# Side-chain replacements in a minibinder against a Bacillales DUF2642 protein

Target, from a DUF2642 domain-containing protein of Bacillales: MSHIEWTLSDPFVYQGLLELEGEMIGIQTTRGTLRGKLESVQPDHIMVEMGGRLFSVRVAQIIWFYRDEDDKKHHE

Starting minibinder, 93 residues: DSLSLRNFKSPRALEKFKRLLRELFRPKREELLKDFGNVSERVKERIDDAFVEFFLEQDGPNITIIMDLDKNGTLVLTNKETGVVRTYTVKDD

In silico complex, binder last:
């Protein structure tokens, strides 16, 4: 007899993130905001590219995210 | 309309989620099997399929799956939070 436990927290966050993979997104984290291309979704973090830099953002630190459809400069 | 993990807007995103789950699960599947000797790839795939199928039907902010595998290839999956139980046969035929 072998016994293990396996846990995934906030599984529906992955549902939303995976539907945005490859797209420009905005993310509110507990420590600030980030906008960039969602390059990959991994179990404990996502990879977001902005300005040639690749950011690793812990999924647990994401408060909300959205599709950033206007990436032609968000200044007005 | 249920808050099921199967209800992705995109079939492509659902398939990516299934692949993510298998990737996440693989180290735990190896731990589950560590004392079982040489296990066929077919048995490993049946374990992964059972896990993914069961997980996708669960709901909640945290989902903990208890997995028990005996020497006869009986795999019992339990959602620790709800008590829902499902039994699978994963033995190599």

The site combined a target strand, running from I4 to S9, with a helix bearing P11, F12, Y14, Q15, L18 and E19. The binder's first strand paired with the target strand through backbone hydrogen bonds, while its N-terminal loop lay against the target helix. Its first helix crossed target L18, Y14, P43, W6 and I4.

All structures and changes in binding were computed, not measured. Each mutant was made from, and compared with, the best design so far, termed the template.

## L20->I, M67->R and L69->V

Our calculations indicated that L20->I, M67->R and L69->V together were neutral toward complex formation. In the binder's first helix, I20 still packed on target Y14 and P43 but lost Q42. On the strand, R67 kept its backbone bond to target I4 without methionine's packing, and V69 lost the backbone bond to target S2. These peripheral contacts appeared dispensable, and the template was retained.

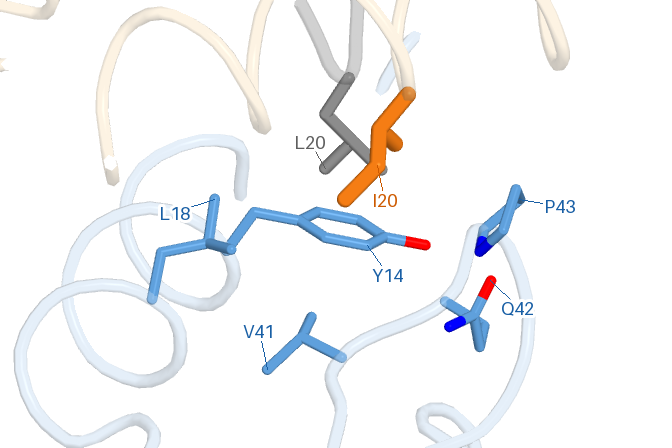
L20->I near target Y14, Q42 and P43, with the old side chain gray, the new one orange and target residues blue. These views use one predicted model apiece and draw its polar contacts as dashes; a bond that most other predictions lack is treated as absent in the text.

## F8->I, K16->H and L32->Y

The predicted binding verdict for F8->I, K16->H and L32->Y was much worse. The mutant had no reliable docked structure and was discarded. In the template, binder F8 covered target Q15, L18 and E19, K16 formed a salt bridge with target E21, and L32 lay against target S2 and I4. A smaller side chain at 8, lost charge at 16 or added bulk at 32 could each have contributed.

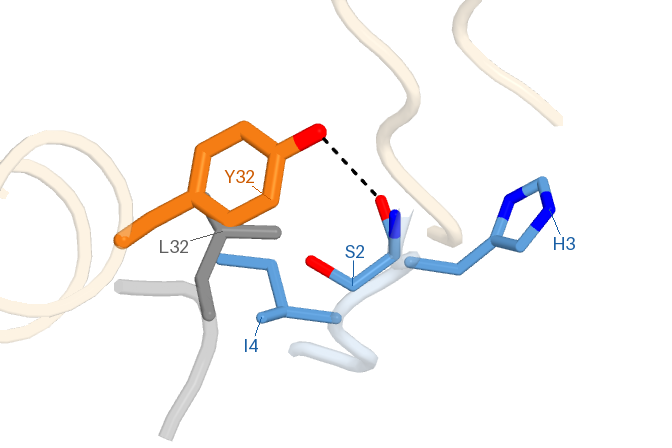
L32->Y beside target S2, H3 and I4.

## S10->Q and F25->G

After S10->Q and F25->G, the predicted affinity was higher. In the binder's N-terminal loop, S10 had only grazed target E19, whereas Q10 hydrogen-bonded to both its side chain and its backbone. Glutamine's longer reach and amide group plausibly suited this acidic residue. In the first helix, G25 gave up nearly all of phenylalanine's packing on target W6. The new bonds offered the likelier explanation, although neither replacement was tested alone. This mutant became the template.

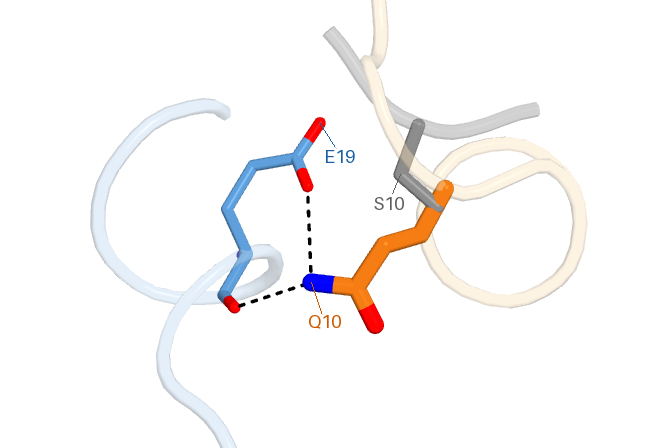
S10->Q beside target E19.

## L24->I, F36->L and N62->T

In silico, L24->I, F36->L and N62->T left affinity essentially unaltered. Binder I24 packed on target W6 and P43 as leucine had, while L36 made only faint contact with target S2, where phenylalanine had packed. At the start of the binder's strand, T62 lost asparagine's hydrogen bond and packing with target S9. Neither loss appeared costly in this combination, and the template stood.

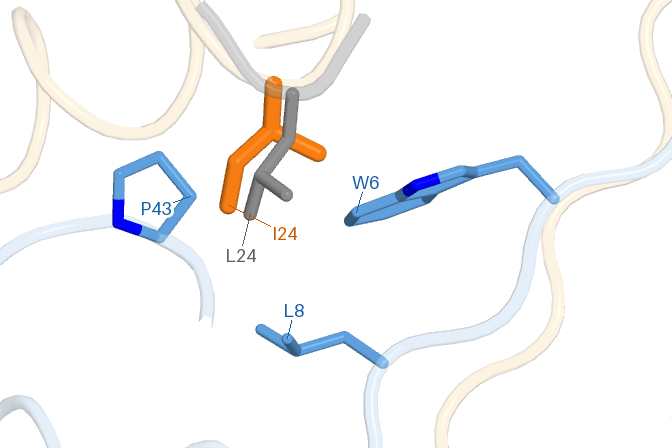
L24->I near target W6, L8 and P43.

## S4->N, A13->E and M67->E

The mutant carrying S4->N, A13->E and M67->E was predicted to be severely impaired, and no dependable complex emerged. In the template, the backbone of binder S4 bonded to target Q15, A13 sat against target L18 and E19, and M67 paired with and packed on target I4. Glutamate at 13 may have crowded that surface and repelled E19, while glutamate at 67 would have put a negative charge beside a hydrophobic residue. The causes could not be separated, and the mutant was dropped.

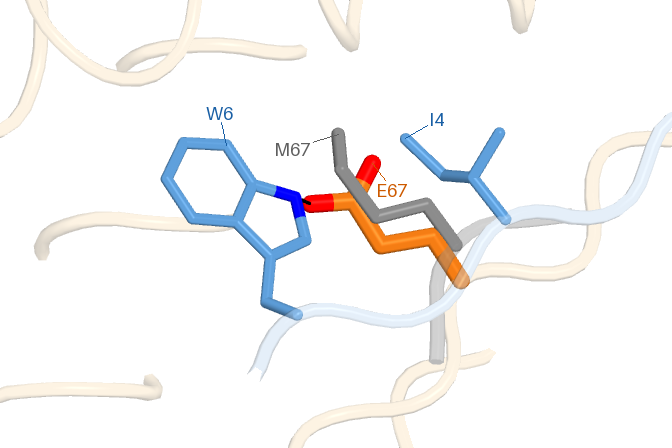
M67->E near target I4 and W6.

## L20->Y, L24->A and L32->K

Introducing L20->Y, L24->A and L32->K into the binder raised its predicted affinity greatly. L20 had packed on target Y14 and P43, and Y20 extended this to W6 and L8, spanning the hydrophobic surface between the target's strand and helix. One helical turn away, A24 kept contact with target W6 but released P43, possibly making room for the ring.

Binder K32 still packed on target I4 but no longer engaged S2. Binder L21 gained packing on target W6, and K28 exchanged its W6 contact for a hydrogen bond to the backbone of target E5. Broader aromatic packing was a plausible source of the gain, but no replacement was isolated. All three were carried into the new template.

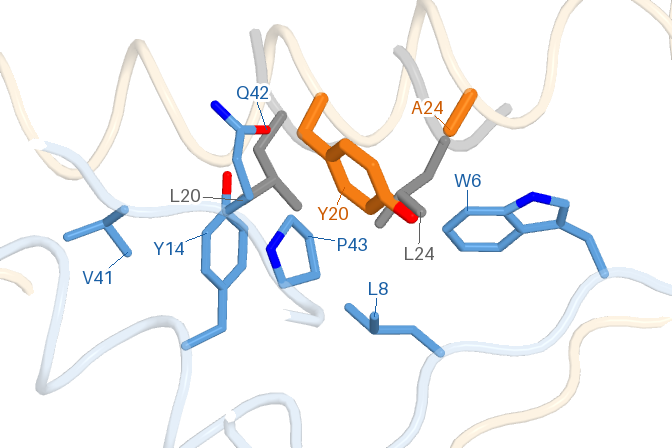
L20->Y and L24->A among target W6, L8, Y14 and P43.

## K28->Q, F36->Q and K80->R

Calculations indicated that K28->Q, F36->Q and K80->R neither favored nor disfavored complex formation. Binder Q28 lost lysine's bond to the target E5 backbone and only brushed I4 and W6. Position 36 had no persistent target contact before or after. In a binder loop, R80 preserved the salt bridge to target E5, as expected of another cationic side chain. The template was unchanged.

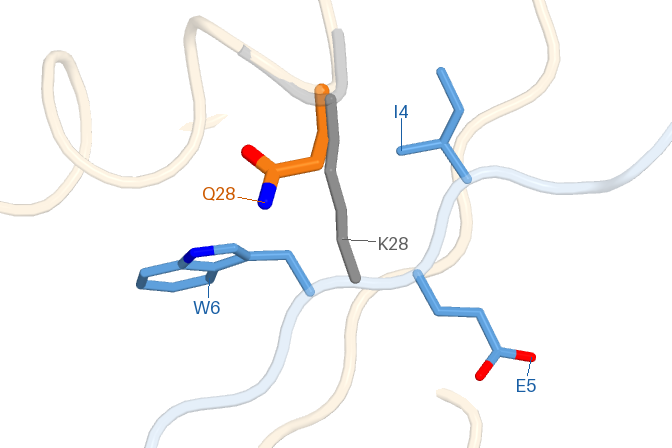
K28->Q near target I4, E5 and W6.

## G25->I, K80->R and T89->R

For G25->I, K80->R and T89->R, the computed binding verdict was steady. Binder I25 restored packing on target W6, R80 kept the salt bridge to target E5, and position 89, in the third strand, stayed clear of the interface. Binder K28 lost its bond to the E5 backbone. Refilling position 25 brought no net benefit, perhaps because other residues already covered W6, and the template was kept.

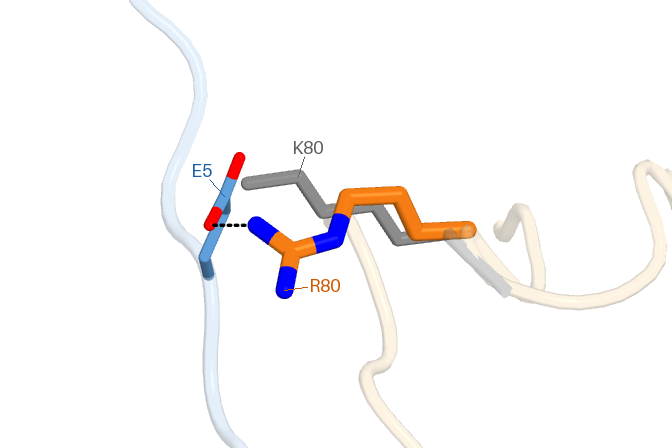
K80->R beside target E5.

## G60->M and M67->H

After G60->M and M67->H, the expected affinity was far lower, and the mutant could not be placed reliably on the target. Binder G60 had occupied a loop just before the pairing strand, close to target P11 and F12, and M67 had formed a backbone bond with target I4. Losing glycine's flexibility may have distorted that loop, or histidine may have fitted the strand poorly, although arginine had been tolerated there in an earlier template. Neither replacement was retained.

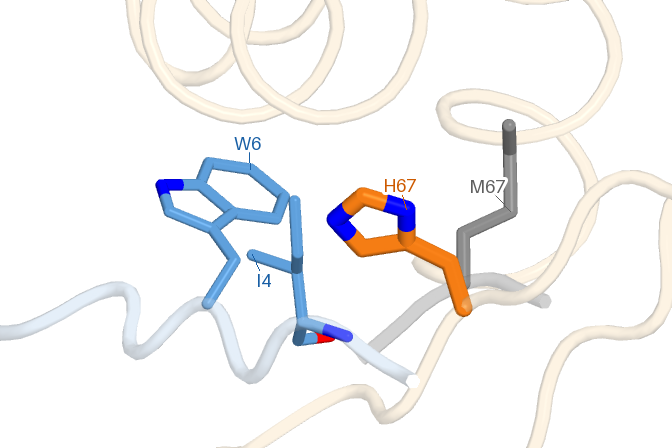
M67->H near target I4 and W6.

## F36->Q, K80->R and T89->R

In silico, F36->Q, K80->R and T89->R made no appreciable difference to affinity. Binder Q36 gained only a glancing contact with target S2, and R89 made no stable contact. R80 reproduced both the packing and the salt bridge of lysine at target E5. With the interface nearly unchanged, the template stood.

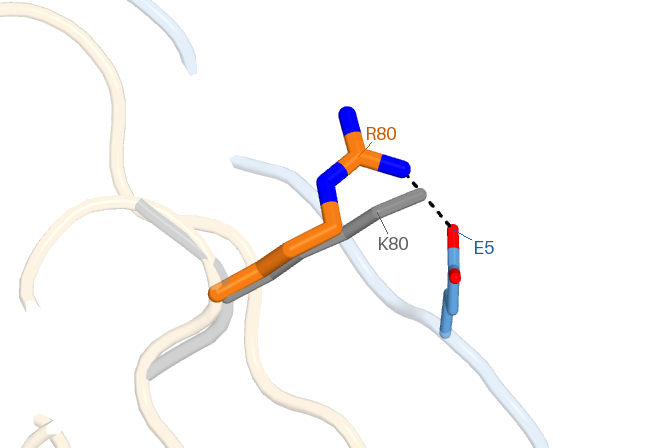
K80->R next to target E5.

## K28->Q and K80->R

The pairing of K28->Q and K80->R was predicted to be inconsequential. Binder Q28 again gave up the packing on target I4 and the bond to the E5 backbone, while R80 held the salt bridge to E5. Lysine's contacts at position 28 therefore appeared nonessential, and the template was retained.

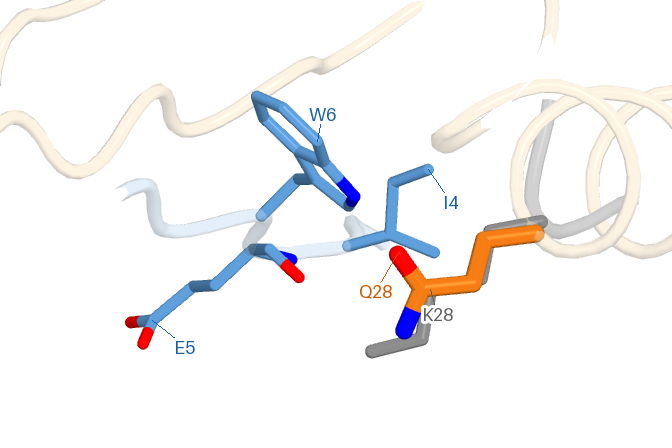
K28->Q alongside target I4, E5 and W6.

## R29->Y and K80->R

Introducing R29->Y and K80->R lowered the predicted affinity sharply. Position 29, in the binder's first helix, scarcely reached target I4 as either residue, and R80 kept its salt bridge to target E5. Binder K28 shifted from the E5 backbone to target W6, but that bond had been lost before without penalty. The contacts thus did not explain the decline. Because K80->R had been tolerated repeatedly, R29->Y was the likelier cause. The mutant was discarded.

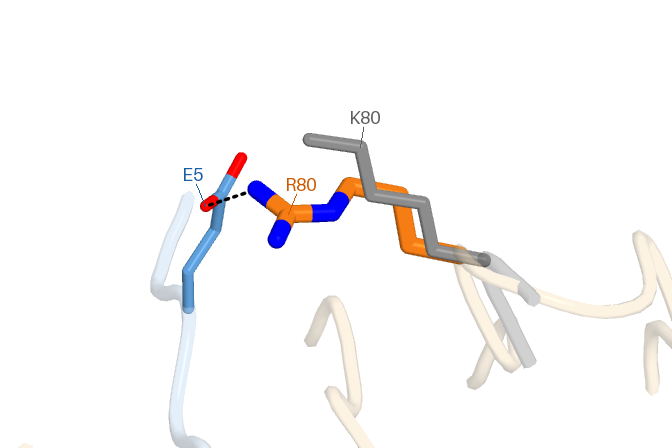
K80->R with target E5.

## K28->Q and R29->Y

Our calculations indicated that K28->Q and R29->Y disfavored complex formation. Binder Q28 packed on target W6 instead of engaging I4 and E5, while Y29 remained marginal to the interface. K28->Q had appeared in neutral mutants, so this result again implicated Y29, possibly through lost positive charge near an acidic target or an effect on the binder's own fold. The template was kept.

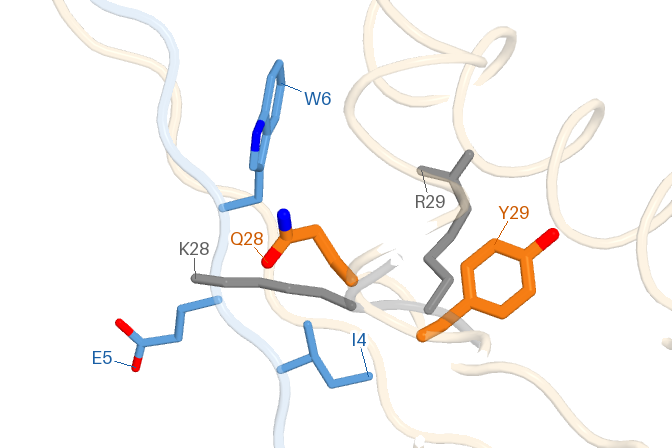
K28->Q and R29->Y near target I4, E5 and W6.

## F17->Y, K28->E and I65->A

With F17->Y, K28->E and I65->A, the predicted binding verdict worsened markedly, and no credible complex was obtained. Binder F17 had packed among target L8, Y14 and L18, where a hydroxyl group might have been costly to bury. E28 reversed a charge near target E5. Alanine, which favors strands less than isoleucine does, may have weakened the pairing of position 65 with target W6. None was isolated or carried forward.

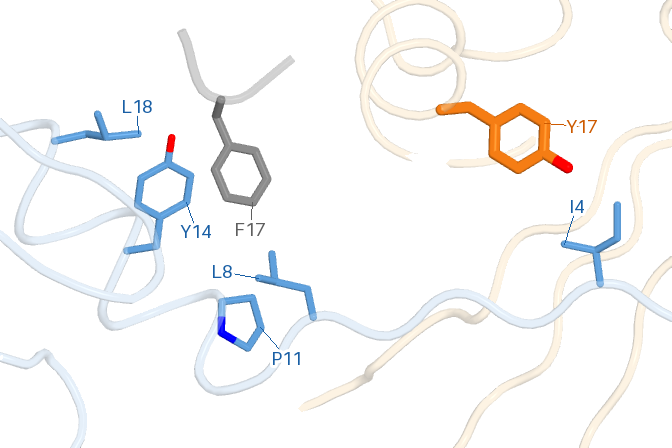
F17->Y near target L8, Y14 and L18, with the mutant laid onto the template's pose.

## R29->Y and F36->Q

After R29->Y and F36->Q, the modelled affinity was much lower. Binder Q36 gained a hydrogen bond to target S2, Y29 again hardly contacted target I4, and K28 moved from the target E5 backbone to W6. These changes did not account for the loss. However, every mutant containing R29->Y had declined, whereas those with F36->Q but without it had been neutral. The template was retained.

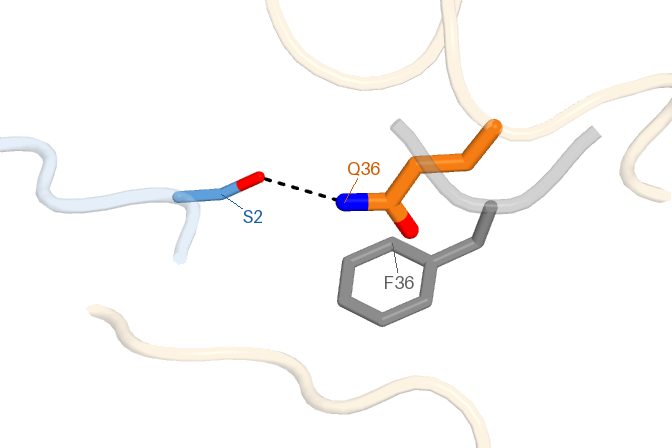
F36->Q beside target S2.

## L3->I, L5->P and I63->L

In silico, L3->I, L5->P and I63->L reduced affinity severely, leaving no trustworthy binding geometry. In the template's N-terminal loop, L3 packed on target F12 and L5 on target P11, F12 and Q15. Binder I63 paired with target L8 and packed on P11. Proline may have reshaped the loop, or the altered branching at 3 and 63 may have spoiled the fit. The mutant was set aside.

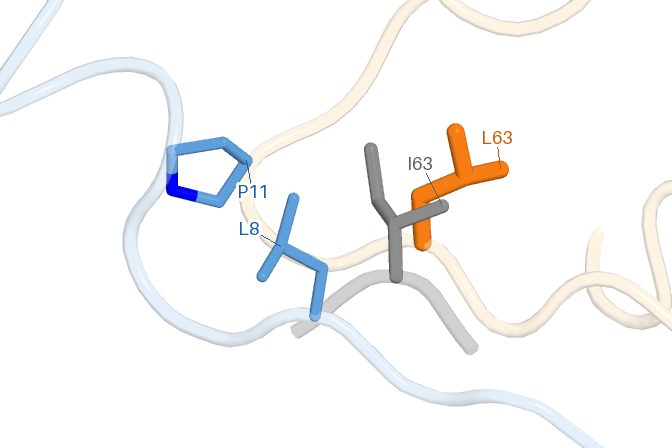
I63->L near target L8 and P11.

## Final design

The best design carried S10->Q, F25->G, L20->Y, L24->A and L32->K. It was predicted to bind far better than the starting binder, with a confidently modelled interface.

Final sequence: DSLSLRNFKQPRALEKFKRYLREAGRPKREEKLKDFGNVSERVKERIDDAFVEFFLEQDGPNITIIMDLDKNGTLVLTNKETGVVRTYTVKDD

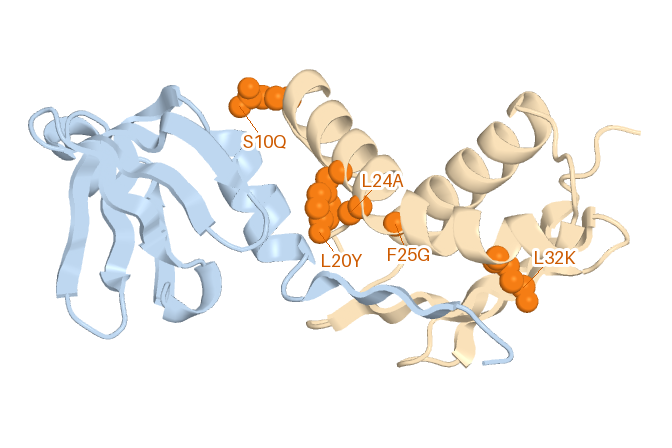
The final complex, with the target pale blue, the binder pale orange and side chains that differ from the start as orange spheres.

## What the target required of a binder

The predictions favored a binder strand, through I63, I65 and M67, paired with the backbone of target L8, W6 and I4. Beside it, they favored aromatic residues at binder 17 and 20 over target L8, Y14 and nearby hydrophobic residues, with tyrosine at 20 accompanied by a small residue at 24. Against the target helix, the best design kept hydrophobic L3, L5 and F8 and a small A13. Its polar contacts included Q10 with target E19, K16 with target E21, and a positive charge at 80 facing target E5, where lysine and arginine both served.

Binder positions 25, 36 and 89 tolerated the replacements tried, as position 28 did glutamine. Tyrosine at 29 was the clearest replacement to avoid, despite its minimal target contact. With less certainty, because they occurred only in combinations, the predictions also argued against glutamate at 13, 28 or 67, proline at 5, methionine in place of G60 and alanine within the pairing strand.